Biochemist: The target is a nuclear transport factor 2 family protein from Polaromonas sp.: MTPNMTPHALWTRYAGIWSADPATRASELQACLHEDCSYSDVNGQLVGQAALSAYMGGFQGAMSGAQFHILSAAEHHGRSLSVWELRGTGNAVLQSGKSFAALSPDGRLQHITGFFDSAIEAAR

The starting minibinder has 84 residues: DLEEILREFEKELSKLSRREQEQILSMFFSFFDIFMKKVFRYLKEHGESMTESEKEEFVKEASESFRRMVESFLELIKAAAKRQ

A model of the two together, with the target as the first chain:
Amino acid sequence: MTPNMTPHALWTRYAGIWSADPATRASELQACLHEDCSYSDVNGQLVGQAALSAYMGGFQGAMSGAQFHILSAAEHHGRSLSVWELRGTGNAVLQSGKSFAALSPDGRLQHITGFFDSAIEAAR
Amino acid sequence: DLEEILREFEKELSKLSRREQEQILSMFFSFFDIFMKKVFRYLKEHGESMTESEKEEFVKEASESFRRMVESFLELIKAAAKRQ
């Protein structure tokens, strides 16, 4: 039953899109995200799956060979948080951070916000 | 043709609001910065030991990655324009 994926499984599938074959990106976005989705990080904000798909393509151009790994995830009251690392060749950790999302009623990610650990640390 | 793609990038970007242009450029240059740091680090760590063939292959791969990044951001710009 797809709508009842664990938080970890959902975030892992979503994270995988960032490094997956571009040919699969549209179907994986539909599986993981609500149609009325948004994405933001320190660099900007995007609305809709098409914009996010293009941004993921830019990521793949800049960060070929890098993959996100979900270390942990939790949810409560229609919201979910994941803890991740971006790993490159040889499992070198290139970045780490946290991502938060509102969940849609059918359990997909909807409004995603990401924070790099380096930005969180600098704000202390 | 990189020149043509960059001209199209500039043309399509100019159709967006100034705020959207600034946001997209911020996103683009953050990825470009990461890309260039990765290229520089690799050349610093391996450049002296690379053969000429290995250097040519590396430059080709880096150029292709940059082209893909520019093409992806052109798609992002076009997606933003459709929402308007």

Where do they meet?

Structural biologist: The site spans a target strand, G44 to V47, a helical surface rich in alanine and glycine around Y55, and loop residues N43, M63 and S64. The binder covers it with helices 2 and 3. All structures and binding outcomes here are computed, not measured.

Biochemist: Is it correct to say that the K38W+F73Y+R83M candidate outperforms the starting design?

Structural biologist: No, it is predicted to underperform badly. Originally, the binder's K38 on helix 2 hydrogen-bonds to target S64, while on helix 3 its F73 rests against target Y55 and G58 and its R83 against V47. The candidate cannot be placed reliably, and no single mutation can be blamed. The start remains the parent sequence, the one we build on.

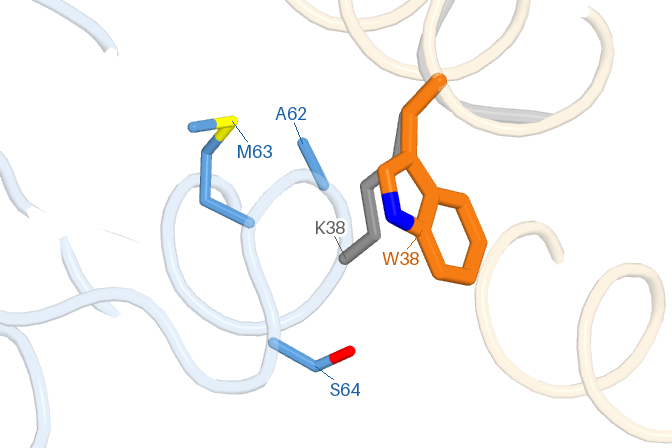
K38W is overlaid on the earlier pose near target A62, M63 and S64, with the old side chain gray, the new orange and target residues blue. These views use one predicted model apiece and draw its polar contacts as dashes; the description keeps to bonds found in a majority of the models.

Biochemist: Explain what S65D does to binding.

Structural biologist: It enhances predicted binding. Serine at this helix 3 position only grazes target G61 and S64, whereas aspartate hydrogen-bonds to S64. A carboxylate is a good acceptor, which plausibly suits that polar loop residue. S65D joins the parent sequence.

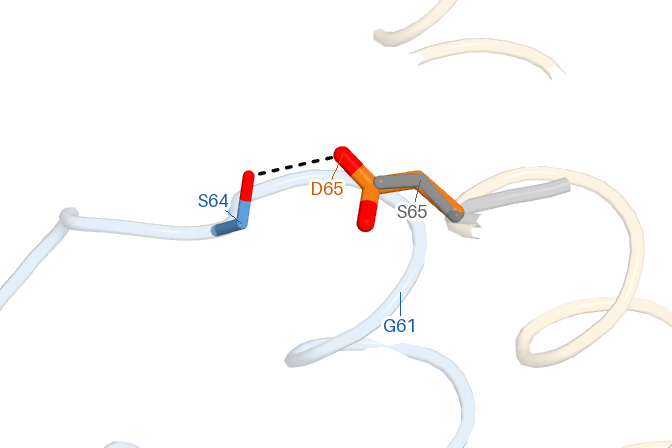
S65D is shown beside target G61 and S64.

Biochemist: How would M27L change the interaction?

Structural biologist: It would weaken it greatly, by prediction, so M27 stays. This helix 2 methionine lies across target N43, G44, Q45, L46 and Y55. Leucine is also hydrophobic, yet yields no dependable binding arrangement. Its branched shape may fit poorly against the strand.

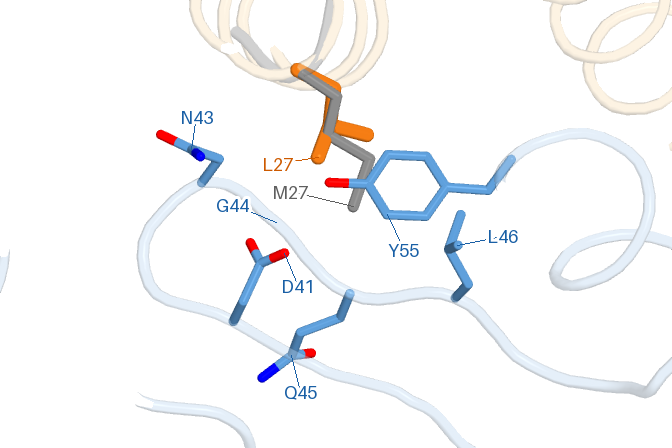
M27L is shown with target N43, G44, Q45, L46 and Y55.

Biochemist: Is the F31M candidate a stronger binder than the parent sequence?

Structural biologist: No, it is modelled as much weaker and is dropped. F31, on binder helix 2, contacts target Y55, G58, F59 and A62. Methionine misses A62, and the binder's M27 also loses target Q45. A broad, rigid ring probably fills this partly aromatic patch better than a flexible chain.

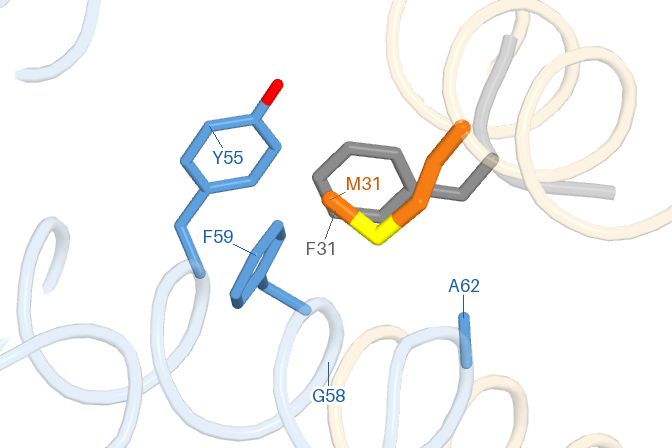
F31M is shown among target Y55, G58, F59 and A62.

Biochemist: Is it fair to say that S72G outperforms the parent sequence?

Structural biologist: Yes, it does in the predictions, and it is kept. Serine on helix 3 sits against target G57 and hydrogen-bonds to its backbone, while glycine only brushes A54, G57 and G58. Lost contacts don't explain a gain, though removing the side chain may let the helices settle together more comfortably.

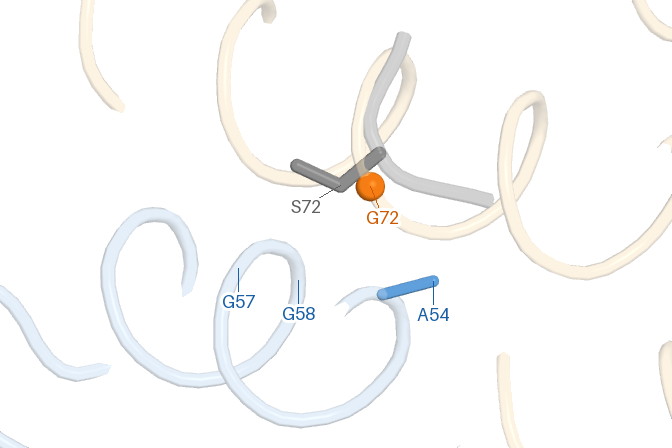
S72G is shown opposite target A54, G57 and G58.

Biochemist: What does D65E do to binding?

Structural biologist: It sharply impairs predicted binding, so D65 stays. In this parent's model, the aspartate only skims target G61, A62 and S64, and the longer glutamate presses on A62 and S64. Binder S26, R41 and L76 gain contact with target N43, A92 and A54, respectively, but binder F31 loses A62 and M69 loses G58 and G61. The extra length may disturb the central packing.

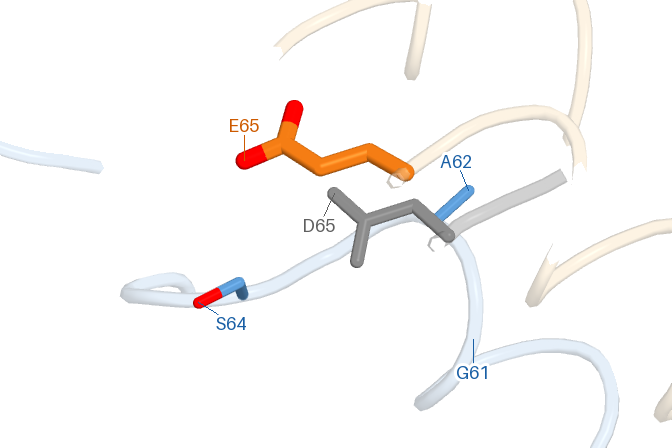
D65E is shown near target G61, A62 and S64.

Biochemist: How would M27V+I34L affect the interaction?

Structural biologist: It is expected to weaken it severely, and neither mutation is kept. On binder helix 2, M27 covers the target strand and Y55, and I34 meets target M63. The candidate has no trustworthy placement. Short, branched valine may share leucine's difficulty at 27, but I34L could also contribute.

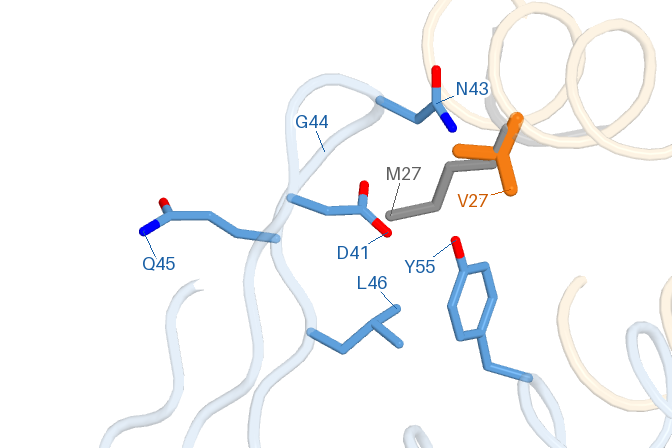
M27V is shown with target N43, G44, Q45, L46 and Y55.

Biochemist: Does E61K+R68T bind more strongly than the parent sequence?

Structural biologist: Yes, it is predicted to, and both helix 3 mutations carry forward. Binder E61 has no lasting contact, whereas lysine hydrogen-bonds to target S64. The long R68 only grazes the target, while compact threonine nestles against target G61. Binder L76 also picks up target A54. Either mutation, or both, could supply the gain.

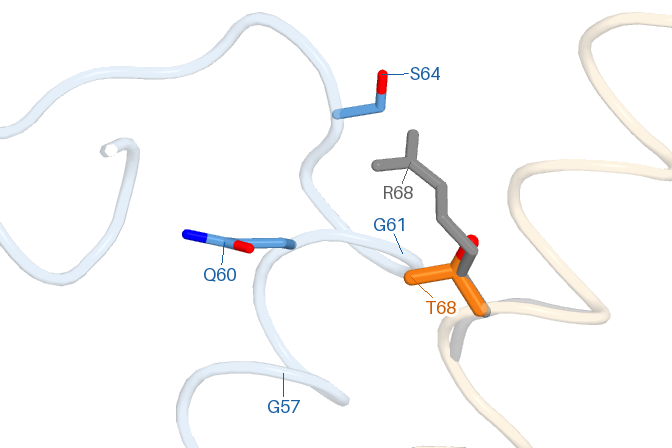
R68T is shown with target G57, Q60, G61 and S64.

Biochemist: Is it correct that G72N+F73Y outperforms the parent sequence?

Structural biologist: No, its computed binding is far poorer, and it is discarded. Binder G72 lies close to target A54, G57 and G58, and neighboring F73 meets Y55 and G58. Both mutations add polar bulk where room looks scarce, but the candidate's position is too uncertain to confirm crowding.

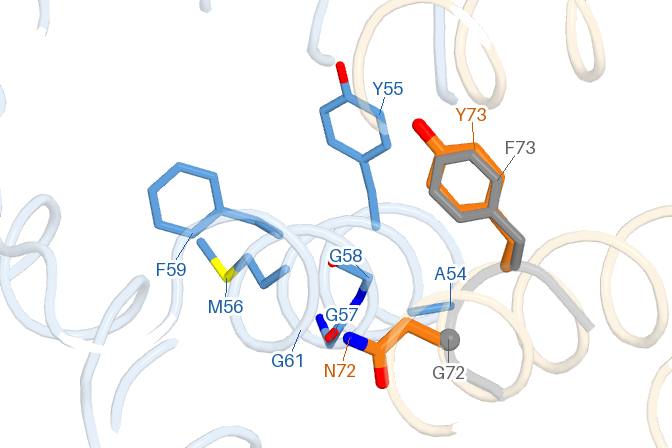
G72N+F73Y is overlaid on the earlier pose near target A54, Y55, G57 and G58.

Biochemist: Explain what K61H+D65P+L76K does to binding.

Structural biologist: It heavily impairs modelled binding, so the parent sequence stands. On binder helix 3, K61 and D65 hydrogen-bond to target S64, and L76 sits against target L46, A51 and A54. No convincing complex emerges for the candidate. Histidine may lack reach, proline may disrupt the helix, and lysine brings charge to a nonpolar patch, but these effects can't be separated.

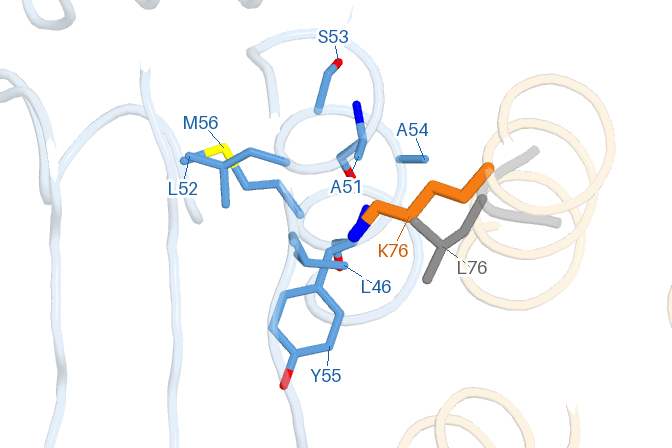
L76K is overlaid on the earlier pose near target L46, A51, A54 and Y55.

Biochemist: How would M27Q change the interaction?

Structural biologist: It likely wouldn't change its predicted strength, and the parent sequence is retained. Glutamine keeps methionine's contacts with target N43 and Y55 but gives up G44, Q45 and L46. Given the leucine result, a long chain that is slender near its base may matter more here than hydrophobicity.

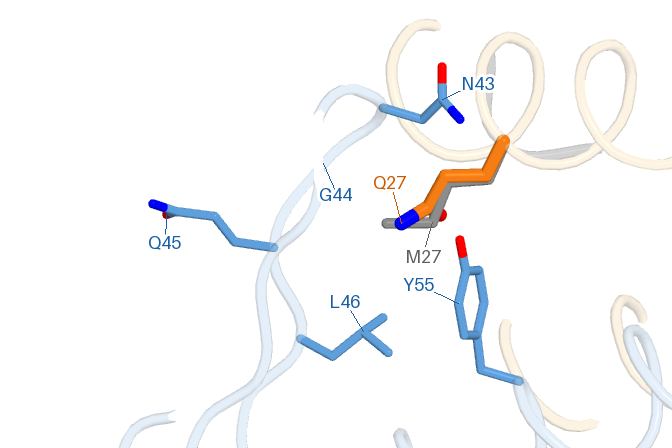
M27Q is shown with target N43, G44, Q45, L46 and Y55.

Biochemist: Is the M69Y+G72V candidate a stronger binder?

Structural biologist: No, it is predicted to be far weaker and is set aside. M69, on binder helix 3, fits against target G58, G61 and A62, while G72 lightly touches the same target helix. Larger side chains could push the helices apart, although there is no reliable model of the new contacts.

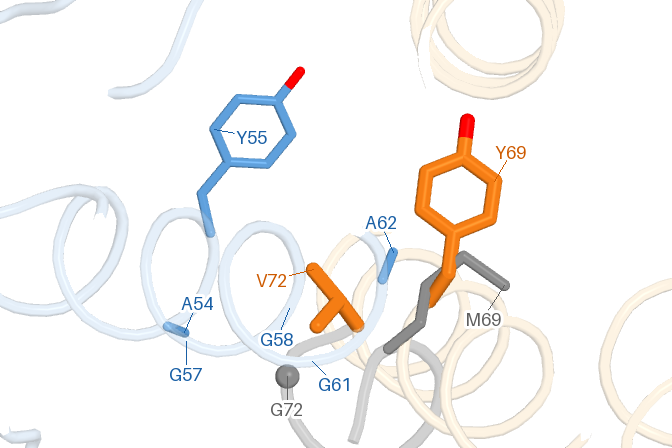
M69Y+G72V is shown facing target A54, G57, G58, G61 and A62.

Biochemist: Would you say D65S outperforms the parent sequence?

Structural biologist: No, it falls far behind in the predictions, so aspartate stays. Serine merely brushes target G61 and A62, and both binder positions 65 and 61 lose their hydrogen bonds to target S64. Binder K38 switches from the backbone of target A62 to that of S64. Aspartate may help organize this polar cluster.

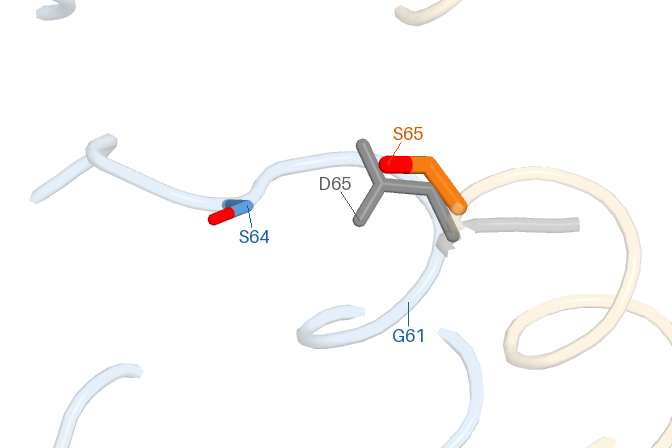
D65S is shown beside target G61 and S64.

Biochemist: What does K38L do to binding?

Structural biologist: It leaves predicted binding about unchanged and isn't adopted. Lysine's hydrogen bond to the backbone of target A62 gives way to nonpolar contact with target L94. Binder F31 gains target M63, while D65 loses its bond to S64 and L76 loses A54. The gains and losses may cancel.

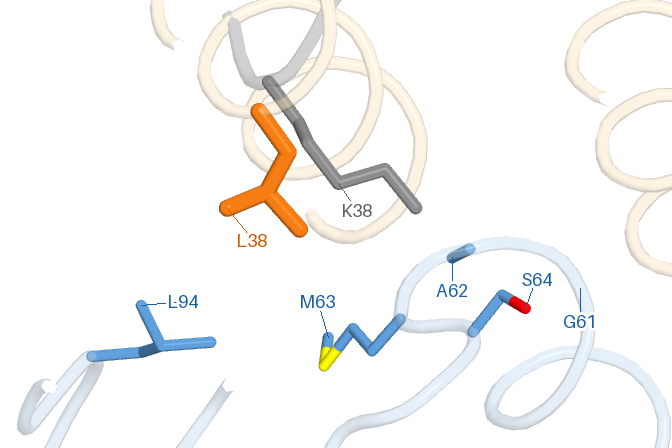
K38L is shown with target A62, M63, S64 and L94.

Biochemist: How would M27Q+I34M+A79T change the interaction?

Structural biologist: It would strengthen it, according to the predictions, and all three are kept. Binder Q27 again retains only target N43 and Y55, and M34 meets target M63 as isoleucine does. On helix 3, A79 has no persistent contact, but the larger threonine reaches target A50 and A51. Binder K38 adds a bond to the target's S64 backbone, and E75 meets A54. Since M27Q alone is neutral, the other mutations or the combination probably account for the gain.

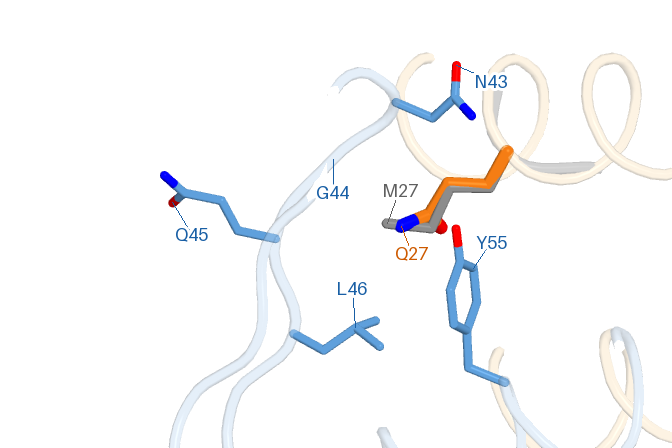
M27Q is shown against target N43, G44, Q45, L46 and Y55.

Biochemist: Is the F31K candidate stronger than the parent sequence?

Structural biologist: No, its computed binding is much weaker, so F31 stays. The ring's contacts with target Y55, G58, F59 and A62 vanish, lysine finds no stable partner, and the binder sits differently. Burying a charge in that patch is probably too costly.

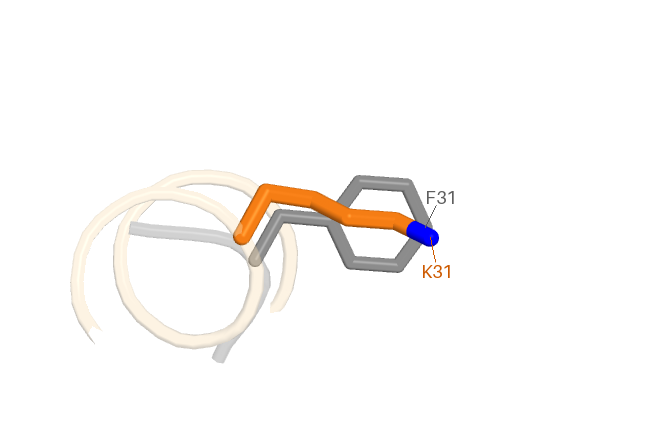
F31K is shown with the old binder laid onto the new pose.

Biochemist: Which design comes out best overall?

Structural biologist: The one carrying M27Q+I34M+E61K+S65D+R68T+S72G+A79T, which has a confidently modelled interface and is predicted to bind far better than the start: DLEEILREFEKELSKLSRREQEQILSQFFSFFDMFMKKVFRYLKEHGESMTESEKEEFVKKASEDFRTMVEGFLELIKTAAKRQ

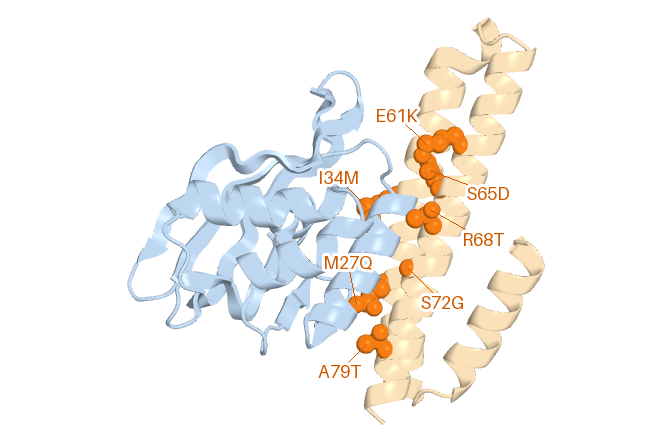
The final complex shows the target in pale blue and the binder in pale orange, with side chains that differ from the start as orange spheres.

Biochemist: What does this target want from a binder?

Structural biologist: The predictions favor a hydrophobic center against the target's glycine-rich helix, with aromatic F31 flanked by M69, F73 and L76, and glycine at binder position 72. The evidence is direct for 31 and 72, while the flanking residues change only in combinations. Near target S64, they favor aspartate at binder position 65, with K61 and T68 as a pair. Position 27 accepts methionine or glutamine, 38 accepts lysine or leucine, and M34 and T79 are favored together with Q27.

They disfavor leucine at 27, methionine or lysine at 31, and glutamate or serine at 65. Less certainly, they argue against extra bulk at 69, 72 and 73, proline within helix 3, and charge at 76.